# Fitting a nanobody to a phage macro domain

A histidine sits on a helix at this binding site, with a ring that can both form hydrogen bonds and lie against other side chains. Nearby are hydrophobic strand residues and a loop carrying both charges. The target is a macro domain-containing protein from Caudoviricetes, the tailed phages, and the sequence may cover only one domain. All structures and binding outcomes here are computed predictions, not measurements.

Target: MIKSYVKGNLVRMMLTAVEHDNDPDVESGKVFFTHGCNCHAAMGSGIAPQIASKFPQVEEQDRLFYNLMHRQNKSMFMLGESRPVSLSRNVTIFNSYTQYYPGKDFRLAALYKAFVNINTMIKGHTLIIPRIGAGVAGGDWEEISKAIDMAAPDVNIIVVDWDGTEL

Starting nanobody: DVQLQESGGGLVQAGGSLRLSCAASGSTLLILEMGWWRQAPGKEREFVARINNDGDTKLADSVKGRFTISIDSAENTLALQMNRLKPEDTAVYYCFAYAFGNYWGQGTQVTVSS

The predicted pose of the binder on its target:
Amino acid sequence: MIKSYVKGNLVRMMLTAVEHDNDPDVESGKVFFTHGCNCHAAMGSGIAPQIASKFPQVEEQDRLFYNLMHRQNKSMFMLGESRPVSLSRNVTIFNSYTQYYPGKDFRLAALYKAFVNINTMIKGHTLIIPRIGAGVAGGDWEEISKAIDMAAPDVNIIVVDWDGTEL
Amino acid sequence: DVQLQESGGGLVQAGGSLRLSCAASGSTLLILEMGWWRQAPGKEREFVARINNDGDTKLADSVKGRFTISIDSAENTLALQMNRLKPEDTAVYYCFAYAFGNYWGQGTQVTVSS
């Protein structure tokens, strides 16, 4: 369930979390992120290019899943999946498949299914998200936030609104 | 931002006990780890104990079996129970939090007399 809205830079928070987790003198608890993906392995808009630039493994896993599903003519079944990508021992981001096409193609049912899956995988943990689906994807955040609260009541969700800083 | 305020320091005789508290405020939902560090006069700040947001704890070898760390997540309050105190435990004790950045309290003095 959404607990708070904060100003920040999501990718900077991911970088900071990984740097902390890689410190041999520290062991932070688990922290999770997610972002919205299309079903065509296109990470060219919104926050996705920055994620791909700083964490190439995120783009690589998206491409691998697309290749697997596309070769079987099953790309549509990517919708509603949330696929974990390890950034470090205690830091994970989900590739959440909330639209089929790149661009303005947000799918509320896919978002709901993705967050049901996240709720099952990370019950009781912290999930840090952008306003997933509301930007370039064209979704309505009021509707999206209600669906998130219904789908993931057992997860402590923090929404990060971009503070205008660059990496 | 996270703000931290320690309390519970003071003077105690060797073999005695103290309970330190640290109240967290601000963006407390972003806290992934809290802990205690200490600094004796003329020494570098050293690790004492930590607890992460999963409830995993670690204590320094010098305090194992004597100190217990806990957190009340509903009140965002960290505690350090210090038993069987020794003169070498004399230091300023700092509350620490990690929340996508490092945050420190102002410290509380613990003095253990012979």

Numbering is sequential along each chain, rather than following an antibody scheme. Every mutation is in the nanobody, and each mutant is built on and compared with the baseline, the best design so far.

At the start, the nanobody's CDR1 loop rests Leu29, Leu30 and Leu32 on the target's strand region, while Glu33 hydrogen-bonds to the target's His20. CDR2 follows the target's loop from Asp25 to Lys30. In CDR3, Tyr98 and Phe100 meet the helix.

## Mutant 1

The predicted verdict on leucine 32 to phenylalanine with phenylalanine 100 to serine is greatly reduced binding. No reliable pose emerges. In the baseline, Leu32 touches the target's Val31, and Phe100 nestles among its Met13, Ala17, Phe33 and Ile128. A small, polar serine probably cannot fill that hydrophobic patch, although the added bulk at 32 may also matter.

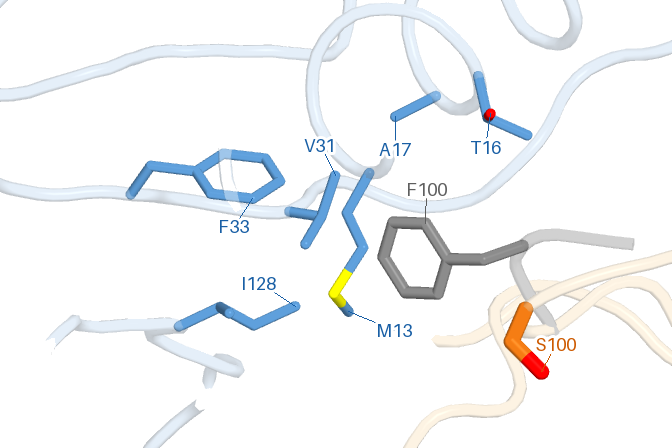
Phenylalanine 100 to serine, laid onto the baseline pose near the target's Met13, Ala17, Phe33 and Ile128, with the old side chain gray, the new one orange and target residues blue. Only one of the repeated predictions is pictured each time, with dashes for its possible hydrogen bonds; some don't hold up in repeat predictions, and the text doesn't count them.

## Mutant 2

In silico, affinity with leucine 32 to methionine and arginine 50 to asparagine is on par with the baseline, which stays. Flexible Met32 keeps the contact with the target's Val31. Arg50 hydrogen-bonds to the backbone of the target's Asp25 and lies along Val26 and Glu27, whereas the shorter Asn50 only grazes Glu27. The arginine's contacts seem dispensable, at least in this pairing.

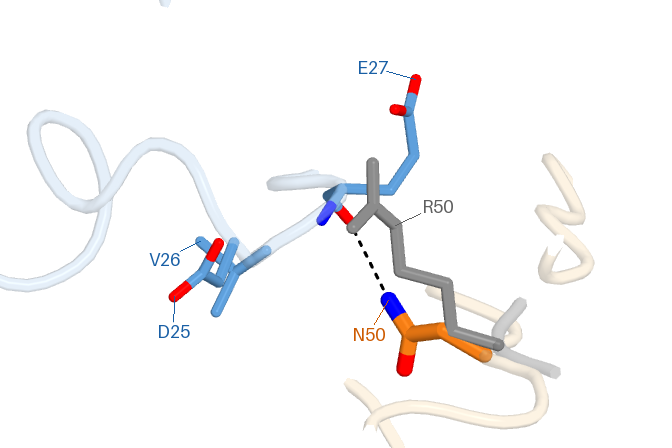
Arginine 50 to asparagine, beside the target's Asp25, Val26 and Glu27.

## Mutant 3

Against the baseline, leucine 29 to isoleucine with glutamate 33 to lysine is predicted to lose on binding. In CDR1, Ile29 keeps the target's Ile158 but trades Lys3 for Ser4. Lys33 still hydrogen-bonds to the target's His20 and also reaches Val26 and the Glu27 backbone. The nanobody's Arg50 gives up its earlier contacts for a salt bridge with that glutamate. This reshuffling does not clearly explain the loss.

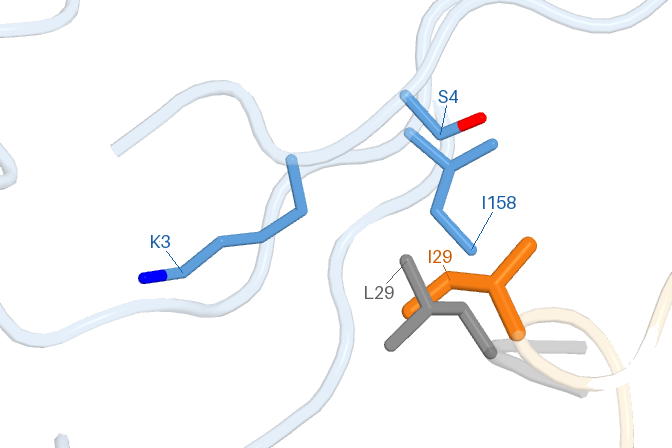
Leucine 29 to isoleucine, with the target's Lys3, Ser4 and Ile158.

## Mutant 4

With leucine 32 to threonine and aspartate 54 to tyrosine, the nanobody is expected to bind far worse, and it finds no dependable placement. Threonine offers less nonpolar surface to the target's Val31. Tyrosine puts a large ring where CDR2's Asp54 touches the target's Gly29 and hydrogen-bonds to the Lys30 backbone. Either mutation could be responsible.

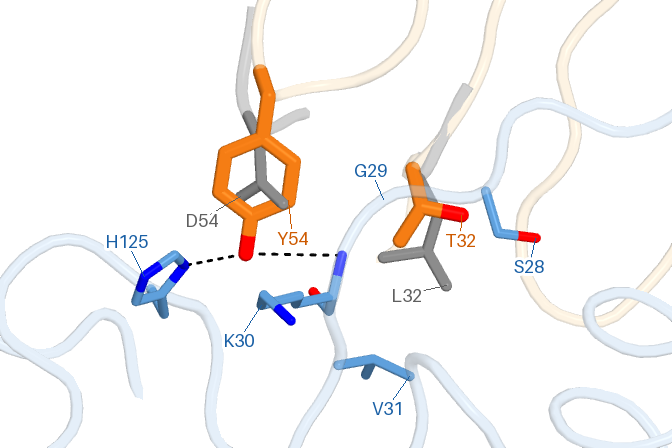
Aspartate 54 to tyrosine and leucine 32 to threonine, near the target's Gly29, Lys30 and Val31.

## Mutant 5

In the mutant carrying arginine 50 to proline and tyrosine 98 to phenylalanine, modelled recognition of the target is far poorer. The complex has no trustworthy pose. The baseline's Tyr98 rests on the target's Thr16 and His20 and hydrogen-bonds to the Thr16 backbone, and phenylalanine lacks its hydroxyl. Since asparagine was tolerated at 50, any harm from proline may come from distorting the nanobody's backbone. The two effects cannot be separated.

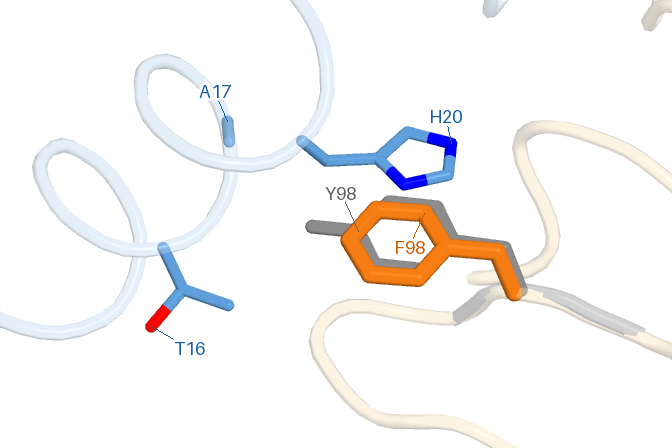
Tyrosine 98 to phenylalanine, laid onto the baseline pose by the target's Thr16, Ala17 and His20.

## Mutant 6

Glutamate 33 to asparagine with aspartate 54 to threonine is predicted to preserve affinity, and the baseline stays. Asn33 leaves the target's His20 for Val26 and the Glu27 backbone, while Thr54 only brushes its Lys30 and His125. The nanobody's framework residues Trp37 and Phe47 now meet the target's Asp25. New contacts along this loop may offset the lost hydrogen bonds.

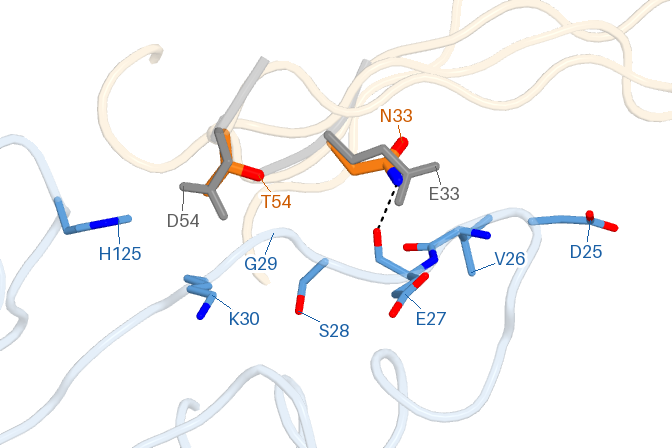
Glutamate 33 to asparagine and aspartate 54 to threonine, with the target's Asp25 to Lys30 loop and His125.

## Mutant 7

The computed verdict on tyrosine 98 to asparagine is reduced binding. Asn98 touches and hydrogen-bonds to the target's His20 but no longer reaches Thr16. Elsewhere, the nanobody's Phe100 loses the target's Ala17, and Leu29 loses Lys3 and Ile158. A small polar group appears to support this interface less well than a large side chain, even with a new hydrogen bond.

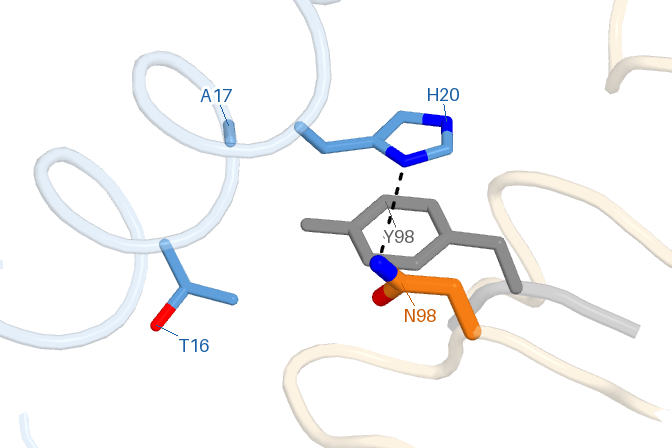
Tyrosine 98 to asparagine, facing the target's Thr16, Ala17 and His20.

## Mutant 8

In silico, serine 27 to asparagine with leucine 29 to phenylalanine improves affinity, and this becomes the baseline. Ser27 has no steady contact, and Asn27 merely skims the target's Ser4 and Val6. Phe29 keeps the target's Lys3 and Ile158, adds Asn156, and hydrogen-bonds through its own backbone to Thr126. The nanobody's Leu30 gains the target's Ile128, and Phe100 takes over packing against Thr16 from Tyr98. A broad ring plausibly covers the strands better, though neither mutation is tested alone.

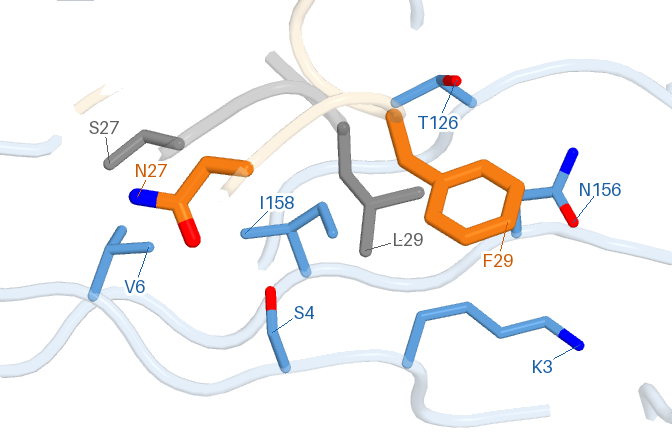
Leucine 29 to phenylalanine and serine 27 to asparagine, with the target's Lys3, Ser4, Val6, Thr126, Asn156 and Ile158.

## Mutant 9

Against the new baseline, phenylalanine 29 to threonine with leucine 32 to arginine likely loses on predicted binding. Thr29 exchanges the ring's contacts for packing and a hydrogen bond at the target's Ser4. Arg32 leaves the target's Val31 to hydrogen-bond with Thr126, and the nanobody's Leu30 slips off Ile128. The polar contacts apparently fail to repay the lost hydrophobic packing.

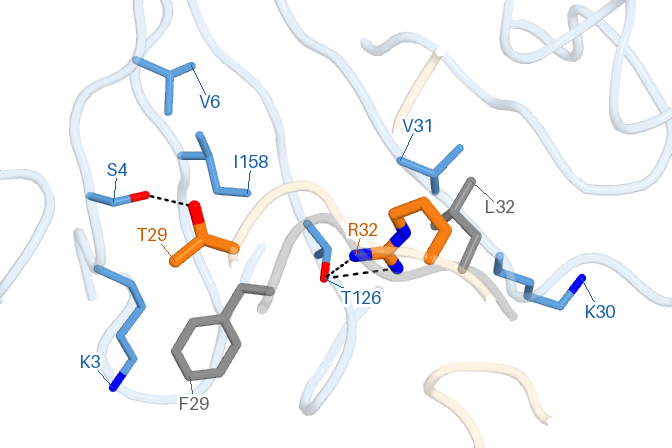
Phenylalanine 29 to threonine and leucine 32 to arginine, near the target's Ser4, Val31, Thr126 and Ile158.

## Mutant 10

The leucine 32 to isoleucine mutant is modelled to bind worse than the baseline. Ile32 keeps the target's Val31 and adds Gly29, but the nanobody's Leu30 loses Ile128 and Phe100 loses Thr16. Isoleucine is the same size as leucine but branches closer to the backbone, which may nudge other side chains out of place.

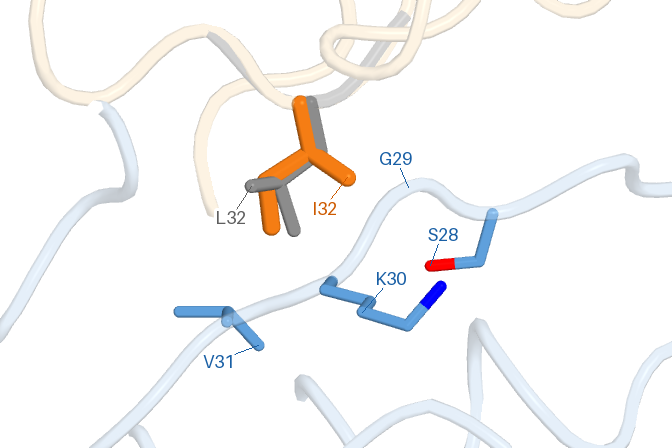
Leucine 32 to isoleucine, beside the target's Gly29 and Val31.

## Mutant 11

With threonine 28 to valine and aspartate 56 to lysine, predicted recognition of the target is better, and both mutations enter the baseline. Position 28 has no steady contact before or after. In CDR2, Asp56 sits close to the target's Glu27, pairing like charges, whereas Lys56 lies against it and forms a salt bridge. Turning repulsion into attraction is the likely explanation, although valine could contribute indirectly.

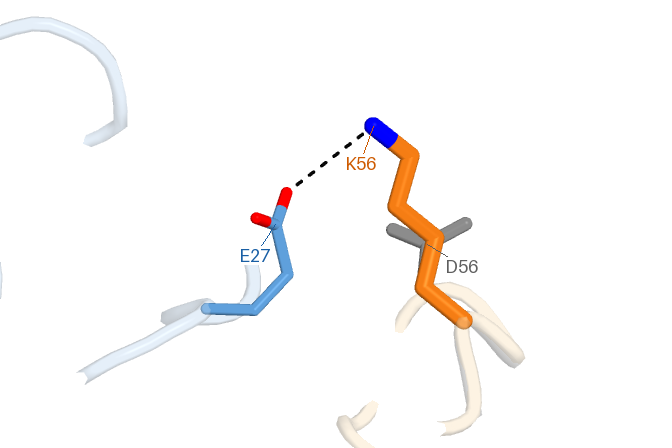
Aspartate 56 to lysine, next to the target's Glu27.

## Mutant 12

Leucine 30 to proline with tyrosine 98 to histidine is predicted to lower affinity sharply. Pro30 keeps the target's Ile128 and Ile158 and adds Thr126, while His98 stays on His20. However, the nanobody's Phe29 abandons the target's Lys3, Asn156 and Thr126 for Val6 and Met13. Proline's constrained backbone may reshape CDR1, but histidine could share the blame.

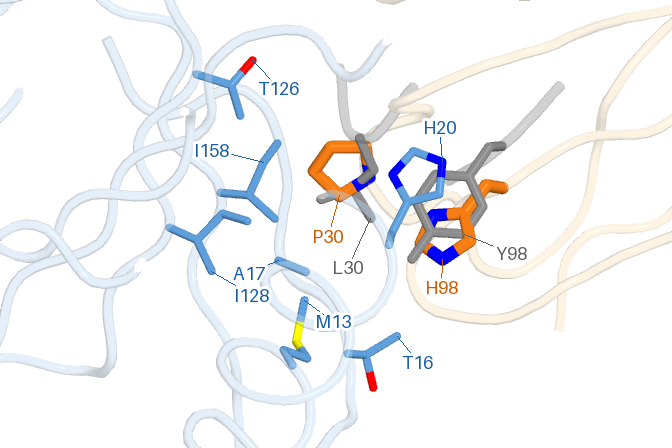
Leucine 30 to proline and tyrosine 98 to histidine, with the target's His20, Thr126, Ile128 and Ile158.

## Mutant 13

The modelled verdict on phenylalanine 29 to tyrosine is unchanged binding, so Phe29 stays. Tyr29 makes the same contacts with the target's Lys3, Asn156 and Ile158 and keeps the backbone hydrogen bond to Thr126. The ring seems to do the work, with the hydroxyl finding no partner.

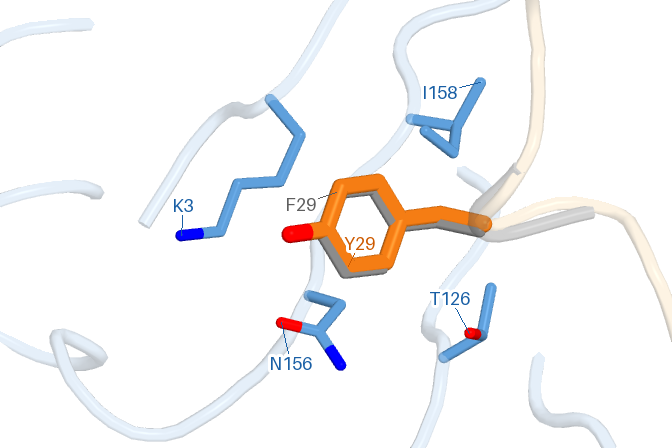
Phenylalanine 29 to tyrosine, with the target's Lys3, Thr126, Asn156 and Ile158.

## Mutant 14

In silico, the affinity of tyrosine 98 to leucine is level with the baseline, which keeps its tyrosine. Both side chains lean on the target's His20. The nanobody's Glu33 switches from that histidine to the target's Glu27 backbone, Arg50 gains a salt bridge with Glu27, and Phe100 loses the target's Phe33. Given the earlier loss with asparagine, nonpolar bulk seems to matter more here than aromaticity.

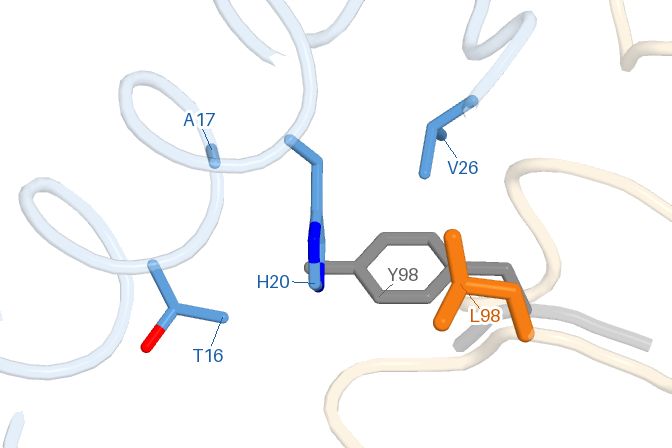
Tyrosine 98 to leucine, near the target's Thr16, Ala17, His20 and Val26.

## Mutant 15

Against the baseline, tyrosine 98 to threonine with phenylalanine 100 to arginine is expected to lose heavily on binding. No convincing pose remains. Threonine offers little cover for the target's His20, and arginine brings a charge to the hydrophobic patch around its Met13, Phe33 and Ile128. Both are plausible causes.

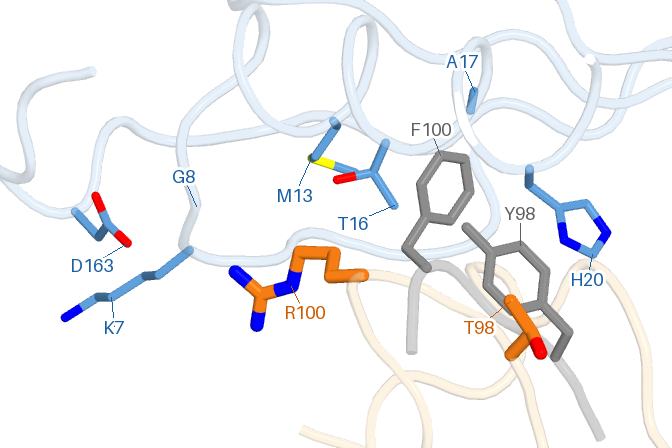
Phenylalanine 100 to arginine and tyrosine 98 to threonine, near the target's Met13, Thr16, Ala17 and His20.

## Mutant 16

The aspartate 54 to glutamate mutant is predicted to bind better and becomes the baseline. By now, Asp54 touches the target's Gly29 and makes both a backbone hydrogen bond and a salt bridge with Lys30. Glu54 gives these up, lying along Lys30 and hydrogen-bonding to the target's His125. The nanobody's Phe100 gains the target's Val31, while Phe29 loses Ile158. Since the charge is unchanged, the extra reach probably explains the gain.

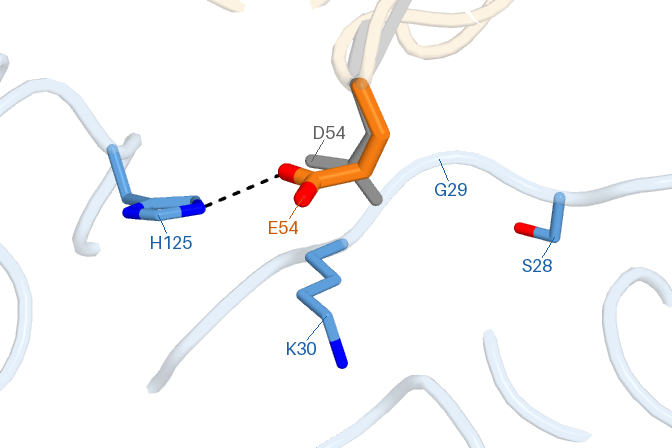
Aspartate 54 to glutamate, with the target's Gly29, Lys30 and His125.

## What this target wants from a binder

The best design is mutant 16, which carries Asn27, Val28, Phe29, Glu54 and Lys56. It is predicted to bind far better than the starting nanobody, with a confidently modelled interface.

Final nanobody: DVQLQESGGGLVQAGGSLRLSCAASGNVFLILEMGWWRQAPGKEREFVARINNEGKTKLADSVKGRFTISIDSAENTLALQMNRLKPEDTAVYYCFAYAFGNYWGQGTQVTVSS

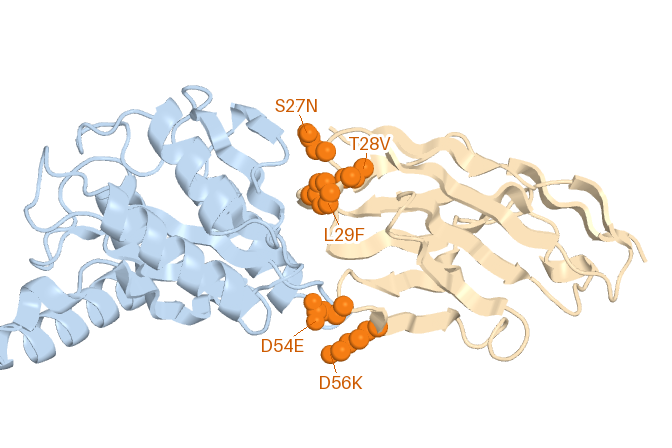
The final complex, with the target pale blue, the nanobody pale orange and side chains that differ from the start as orange spheres.

The predictions favor hydrophobic cover for the target's helix and strands. In the binder, that means Phe100 in the patch around the target's Met13, Phe33 and Ile128, and tyrosine or leucine at 98 against its His20. Over the strands, they favor phenylalanine or tyrosine at binder position 29, with leucines kept at 30 and 32.

Along the target's charged loop, the predictions favor matched charge and sufficient reach: a lysine at binder position 56 for Glu27, and a glutamate at 54 that extends to His125. Binder positions 33 and 50 tolerate asparagine in the pairings tried.

The clearest substitutions to avoid are isoleucine at 32 and asparagine at 98, each of which lowers predicted binding on its own. Prolines at 30 or 50, polar replacements at 100 and tyrosine at 54 also look risky, though they appear only in double mutants.